The binder, a nanobody, covers a mostly helical surface of a sulfurtransferase from Pseudomonadota, where nonpolar side chains lie among charged and polar ones.

Target sequence: MEIILDKNGHLIDKEAWNLQVANQLAQTDNLKLTKQHEQIILAVRAIFEETGDTPPMRLLIKVLRQQLDDSIDSRYLYRLFPDGPVRLCSKYAGLPKPKHCM

Starting binder: QVQLVESGGGLVQAGGSLRLSCAASGSIFRIFSAGWYRQAPGKQRELVATINYEGWIMYADSVKGRFTISRDNAKNTVYLQMNSLKPEDTAVYYCRHLYIIGMDLDDYWGQGTQVTVSS

Structure prediction before any mutation:
């Protein structure tokens, strides 16, 4: 599948997204996605569909604690997505760049 | 203000079927995730089935193959089809809806519906 990215590495056509695309985007950052990564990326996309925006960290953690594991916190997210969980998840989820988390 | 209303409970003989419904009133938001829980007399409330925002479903081992959870997002309604009912399924069944409202996760529970399975 051919992926078309903007100059910031974000997917131009959000409707062309799937987990294979997410993996290709993560490879550009030398990150191999595990099942745990994929679950978080899917949660970010689901929240975006409901709100029209990428989630703040607090909402993402609430959703993940409720749906996956009550012990999830920001340290878990930074371990999986170094240097910016919301930013990286938005990129790998094929969503627009977050307004305040570049 | 969202209010959840369960229906479809009642008395049924062992081997029979019931279909529970859980409709949300007062909400313009789609169900983000939903589930069914039950509480038998003298026991703690336990998970029966969940369906998440990706459509991923989980069942308690005791109901696998007999119960089916489903949702109708257009009606803001969640269902539990209960087949091959056993006396041990007797409990009050509660539905739970999760919504994303104002960038927050809101948790709603129904009042419960009694399911009684006689031998």
């Amino acid at each position: 599948m051919e992926i078309i990215l903007d100059k910031n590495g974000h997917l131009i056509d959000k409707e062309a997204w799937n987990l294979q695309v997410a993996n290709q985007l993560a490879q550009t950052d030398n990150l191999k996605l595990t099942k745990q990564h994929e679950q978080i990326i899917l949660a970010v996309r689901a929240i975006f569909e409901e709100t029209g925006d990428t989630p703040p960290m607090r909402l993402l953690i609430k959703v993940l604690r409720q749906q996956l594991d009550d012990s999830i916190d920001s340290r878990y997210l930074y371990r999986l997505f170094p240097d910016g969980p919301v930013r990286l998840c938005s990129k790998y989820a094929g969503l627009p760049k977050p307004k305040h988390c570049m | 203000q969202v209010q959840l209303v369960e229906s479809g409970g009642g008395l049924v003989q062992a081997g029979g079927s019931l279909r529970l419904s859980c409709a949300a009133s007062g909400s313009i938001f789609r169900i983000f995730s939903a589930g069914w829980y039950r509480q038998a007399p003298g026991k703690q409330r336990e998970l029966v089935a969940t369906i998440n925002y990706e459509g991923w479903i989980m069942y308690a081992d005791s109901v696998k193959g007999r119960f089916t959870i489903s949702r109708d997002n257009a009606k803001n309604t969640v269902y539990l089809q209960m087949n091959s009912l056993k006396p041990e399924d007797t409990a009050v069944y509660y539905c739970r809806h999760l919504y994303i409202i104002g960038m927050d996760l809101d948790d709603y529970w129904g009042q419960g519906t009694q399911v009684t399975v006689s031998s």

Every structure and binding outcome here comes from computation, not experiment. Residues are numbered sequentially along each chain, without an antibody scheme. All replacements are in the binder, and each mutant is compared with its parent, the best design so far.

## Mutant 1

Ser33 to Gln and Tyr53 to His alter CDR1 and CDR2. Ser33 hydrogen-bonds to target Gln67, while Tyr53 lies against target Ala43, Ala46, Val63 and Gln67. These replacements in the binder greatly weaken predicted binding to the target. The mutant cannot be placed reliably, so contacts offer no explanation.

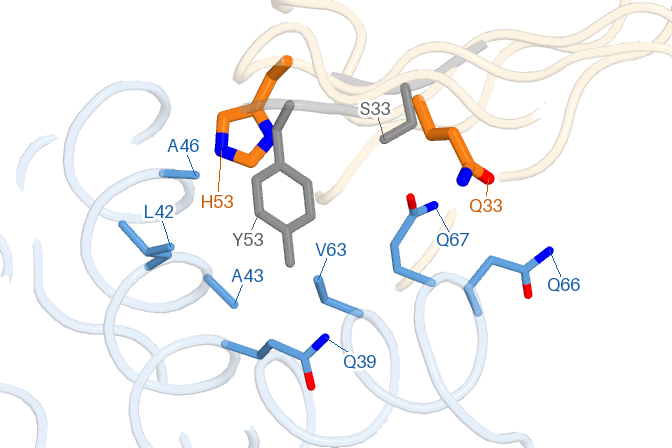
Ser33 to Gln and Tyr53 to His are overlaid on the parent's pose near target Ala46 and Gln67, with old side chains gray, new ones orange and target residues blue. Dashes in these pictures mark polar contacts in a single prediction; the text follows the consensus of the predictions, so the two can differ.

## Mutant 2

Ser33 to Ala and Tyr53 to Asn revisit those positions, joined by Trp56 to Tyr in CDR2, where tryptophan grazes target Gln39. The combination improves predicted binding and becomes the parent.

The binder shifts, and Ala33 only brushes target Gln67. Asn53 hydrogen-bonds to the target's Ala46 backbone and Glu50, while Tyr56 meets target Leu42. These gains may outweigh the contacts lost.

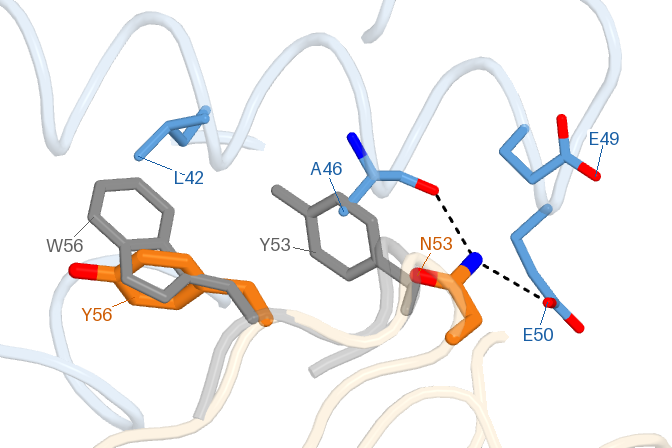
Tyr53 to Asn and Trp56 to Tyr appear near target Leu42, Ala46 and Glu50, with the old binder overlaid on the new pose.

## Mutant 3

Glu54 to Leu replaces a CDR2 residue lying against target Ala46 and Glu49. Leu105 to Val shortens a CDR3 residue touching target Lys62, Val63 and Gln66. The modelled interface is plausibly more stable, and both are kept.

Leu54 touches target Arg45, Ala46 and Glu49, and Val105 retains its partners. Relief of repulsion between the glutamates is a likely contributor, though neither replacement is tested alone.

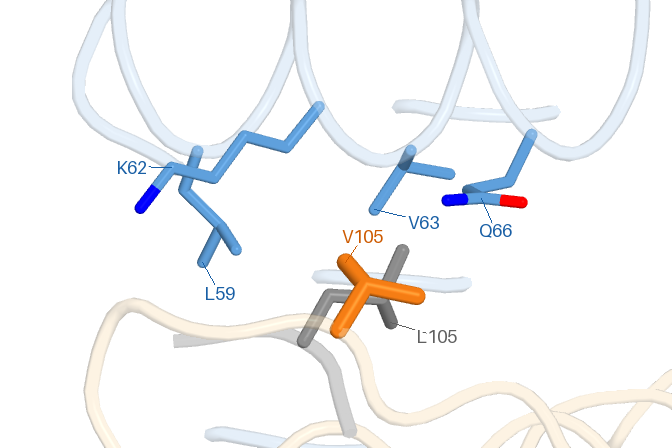
Leu105 to Val is shown with target Lys62, Val63 and Gln66.

## Mutant 4

Met58 to Asn changes a CDR2 residue without lasting target contact. Met103 to Glu changes a CDR3 residue that touches target Pro56 and bonds through its backbone to target Lys62. With these modifications, predicted affinity holds about steady, and the parent stays. Glu103 loses the hydrogen bond but still meets Pro56, so that contact apparently does not require methionine.

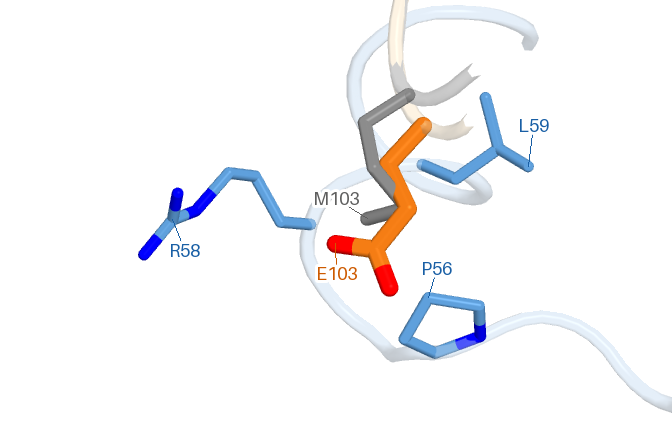
Met103 to Glu is shown with target Pro56, Arg58 and Leu59.

## Mutant 5

Arg30 to Tyr and Phe32 to Ile both fall in CDR1. Arg30 forms a salt bridge with target Glu50, and Phe32 rests on target Ala46, Ile47, Glu50 and Val63. This pair in the binder sharply weakens predicted binding. No dependable pose emerges, but losing either the charge or the ring could be costly.

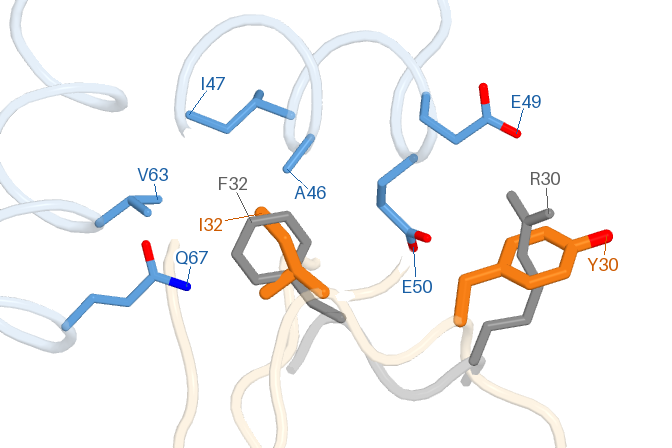
Arg30 to Tyr and Phe32 to Ile appear beside target Ile47, Glu50 and Val63.

## Mutant 6

Phe32 to Ala removes the same ring, alongside Tyr56 to Arg and Gly102 to Leu. Tyr56 touches target Leu42, and Gly102 in CDR3 skims target Leu59. The replacements greatly weaken predicted binding. The binder's placement is uncertain, although alanine would presumably leave the nonpolar patch poorly covered.

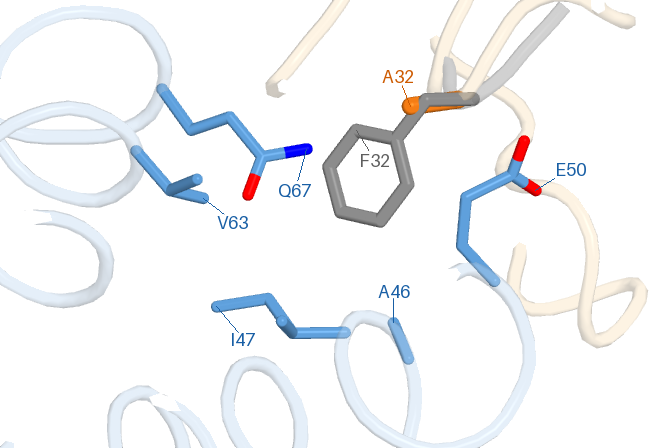
Phe32 to Ala is overlaid on the parent's pose near target Ala46, Ile47 and Val63.

## Mutant 7

Phe32 to Lys accompanies Arg96 to Tyr in CDR3, where arginine hydrogen-bonds to the backbone and side chain of target Gln66. The modelled interface is plausibly far less stable. Without a reliable pose, both a charge on the nonpolar patch and lost hydrogen bonds remain possible causes.

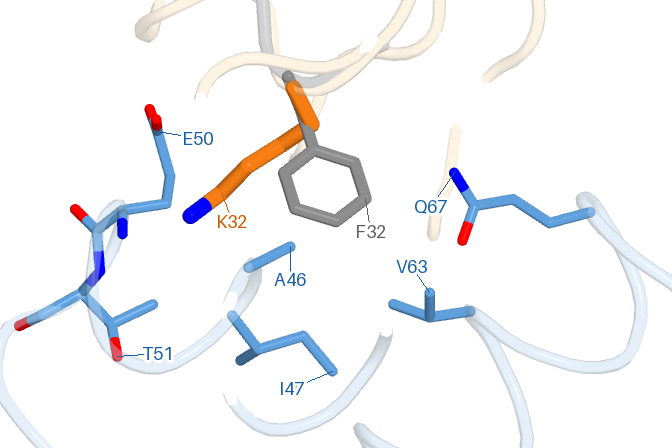
Phe32 to Lys is overlaid on the parent's pose near target Ile47, Glu50 and Val63.

## Mutant 8

Leu54 to Tyr enlarges the residue beside target Arg45, Ala46 and Glu49. In CDR3, Leu98 to His and Asp107 to Met change residues touching target Gln66, with Leu98 also reaching Gln67. So modified, the binder's predicted affinity falls steeply.

Tyr54 reaches target Trp17 and Leu42 and hydrogen-bonds to Arg45, while His98 bonds to target Gln66. However, Met107 loses contact, and binder Arg96 and Met103 give up hydrogen bonding to the Gln66 side chain and Lys62, respectively. The disturbance to CDR3 may outweigh the gains.

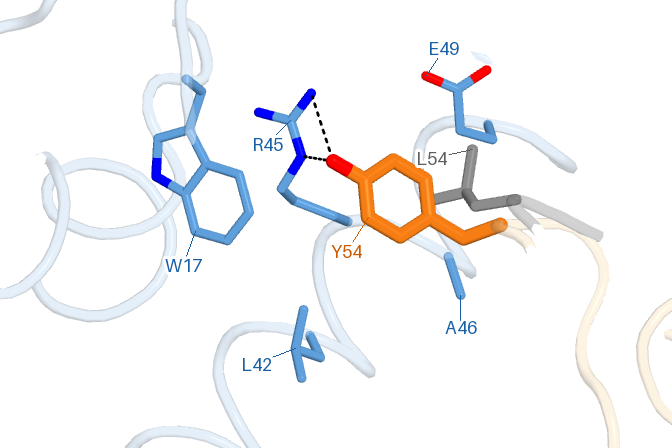
Leu54 to Tyr is shown with target Trp17, Leu42 and Arg45.

## Mutant 9

Met58 to Asn returns, now with Asp107 to Ser. Only the aspartate has a steady partner, target Gln66. The pair improves predicted binding and is carried forward. Asn58 makes no lasting contact and Ser107 merely grazes Gln66, so the contacts leave the gain unexplained.

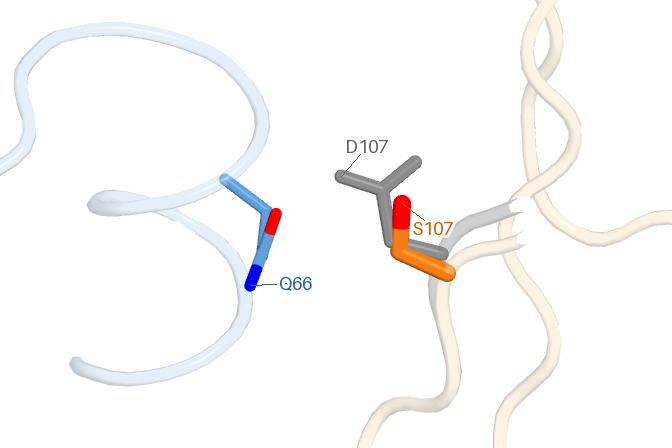
Asp107 to Ser is shown with target Gln66.

## Mutant 10

Asn53 to Ile, Arg96 to Leu and Ser107 to Thr come together. Asn53 bonds to the target's Ala46 backbone, and Arg96 to target Gln66, which Ser107 brushes. The modelled interface is plausibly less stable. Ile53 lies against target Ala46, Glu49 and Glu50, while Leu96 and Thr107 scarcely reach Gln66. New contacts probably fail to repay the lost hydrogen bonds.

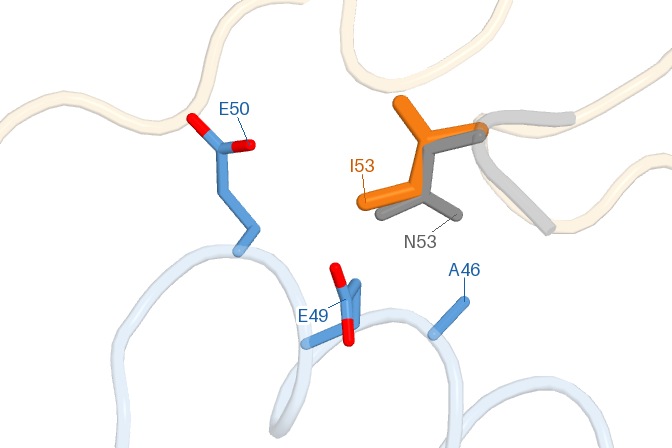
Asn53 to Ile is shown with target Ala46, Glu49 and Glu50.

## Mutant 11

Asn53 to Ser shortens the partner of target Ala46, and Met103 to Glu changes that of target Pro56. Through these replacements, predicted affinity falls sharply. Ser53 loses the backbone bond, although Glu103 gains a salt bridge to target Arg58. Since mutant 4 tolerates Glu103, suspicion rests mainly on serine's shorter reach.

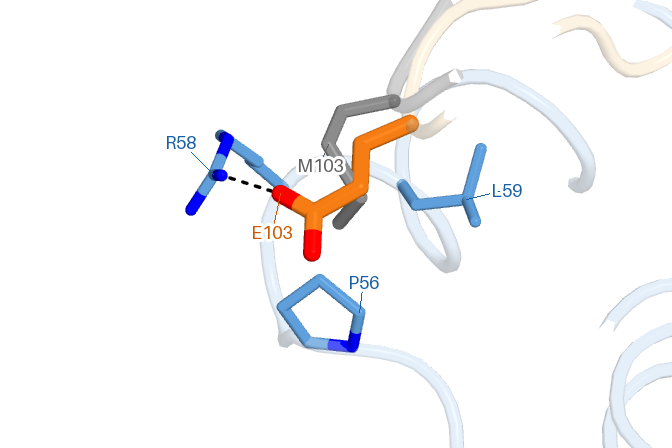
Met103 to Glu appears beside target Pro56 and Arg58.

## Mutant 12

Phe32 to Leu replaces the ring on target Ala46, Ile47, Glu50 and Val63, and Ser107 to Arg lengthens a residue skimming target Gln66. These changes in the binder greatly weaken predicted binding. Arg107 hydrogen-bonds to Gln66, but Leu32 keeps only Ala46 and Val63, suggesting that it covers too little surface.

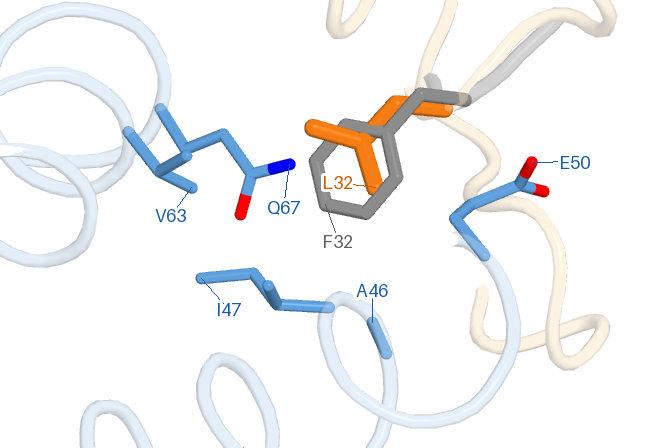
Phe32 to Leu is shown with target Ala46, Ile47, Glu50 and Val63.

## Mutant 13

Arg96 to Lys alters the hydrogen-bond donor to target Gln66. Ile100 to Tyr enlarges a CDR3 residue on target Ile47, Glu50 and Leu59. The pair weakens predicted binding. Lys96 preserves the bonds and Tyr100 adds target Thr51, but binder Met103 leaves target Pro56. The bulkier ring may unsettle the loop.

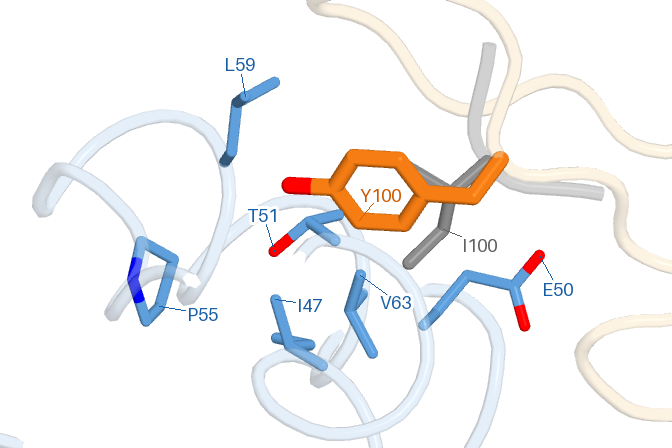
Ile100 to Tyr is shown with target Ile47, Glu50, Thr51 and Leu59.

## Mutant 14

Asn53 to Arg replaces the residue bonded to target Ala46, while Ser107 to Asp restores the original residue near target Gln66. The modelled interface is plausibly much less stable. Arg53 forms a salt bridge with target Glu50 but leaves Ala46, Asp107 has no steady contact, and binder Arg96 loses its bonds to Gln66. Accommodating the long arginine may displace other contacts.

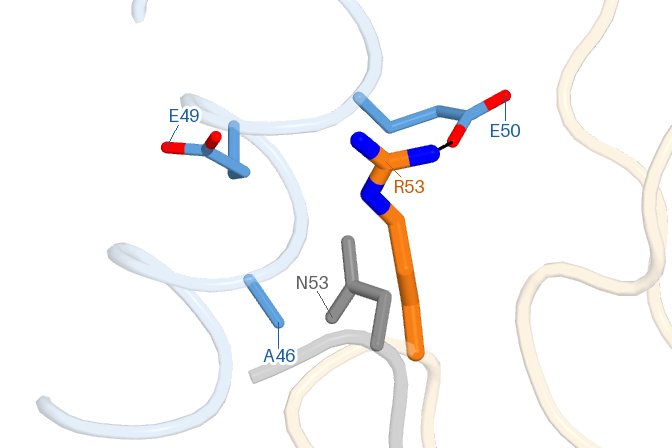
Asn53 to Arg is shown with target Ala46, Glu49 and Glu50.

## Mutant 15

Phe32 to Leu recurs with Leu54 to Val, which trims the residue on target Arg45, Ala46 and Glu49. With the binder so modified, predicted affinity falls greatly. Leu32 loses target Glu50, and Val54 loses Arg45. Both smaller side chains probably fit less closely.

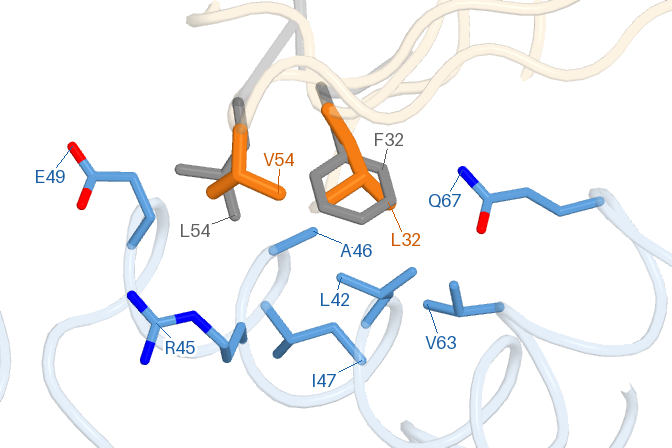
Phe32 to Leu and Leu54 to Val appear beside target Arg45, Ala46, Ile47 and Val63.

## Mutant 16

Asn53 to Leu replaces the amide bonded to target Ala46, and Asp104 to Asn neutralizes the CDR3 salt-bridge partner of target Lys62. These replacements in the binder weaken predicted binding. Leu53 touches target Ala46, Glu49 and Glu50 without the backbone bond, and Asn104 hydrogen-bonds to Lys62. Losing either the backbone bond or the charge pair could be responsible.

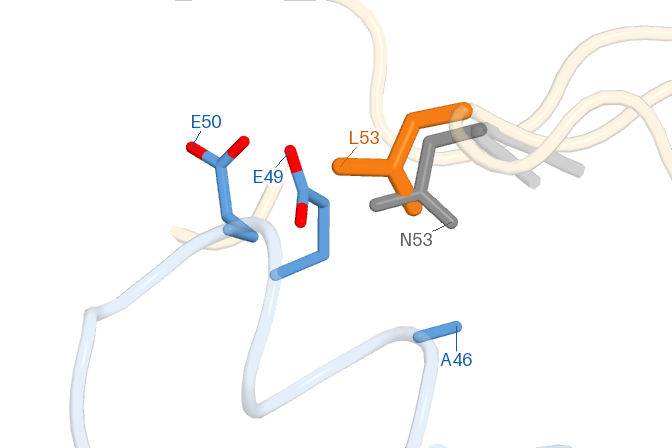
Asn53 to Leu is shown with target Ala46, Glu49 and Glu50.

## The resulting design

Mutant 9 is the best overall, carrying Ser33 to Ala, Tyr53 to Asn, Glu54 to Leu, Trp56 to Tyr, Met58 to Asn, Leu105 to Val and Asp107 to Ser. Its predicted binding is far better than that of the starting binder, with moderate confidence in the modelled interface.

Final binder: QVQLVESGGGLVQAGGSLRLSCAASGSIFRIFAAGWYRQAPGKQRELVATINNLGYINYADSVKGRFTISRDNAKNTVYLQMNSLKPEDTAVYYCRHLYIIGMDVDSYWGQGTQVTVSS

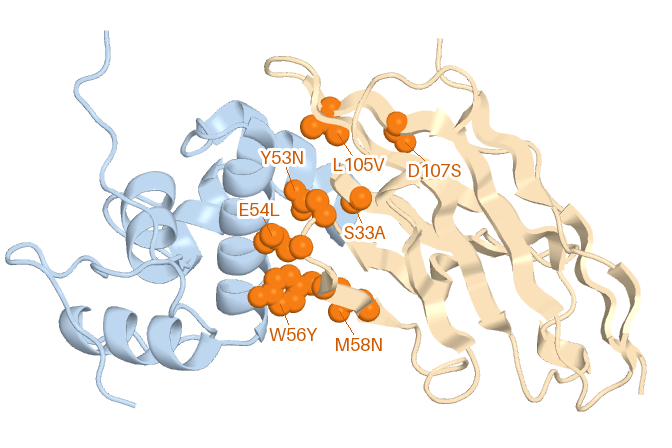
The final complex shows the target in pale blue and the binder in pale orange, with replaced side chains as orange spheres.

The predictions favor Phe32 on the target's Ala46, Ile47 and Val63 patch, and Asn53 bonded to the Ala46 backbone. They also favor aliphatic binder residues at 54, 98, 100 and 105, with Tyr56 on target Leu42. Around these, binder Arg30 and Asp104 pair with target Glu50 and Lys62, and binder Arg96 holds target Gln66. Position 107 accommodates a small serine.

The predictions disfavor smaller or charged residues at 32, exchanging Asn53, acid or bulk at 54, and bulk at 100. Because every mutant combines replacements, these preferences are inferences. On this surface, a new hydrogen bond or salt bridge seldom appears to compensate for disrupting the established ones.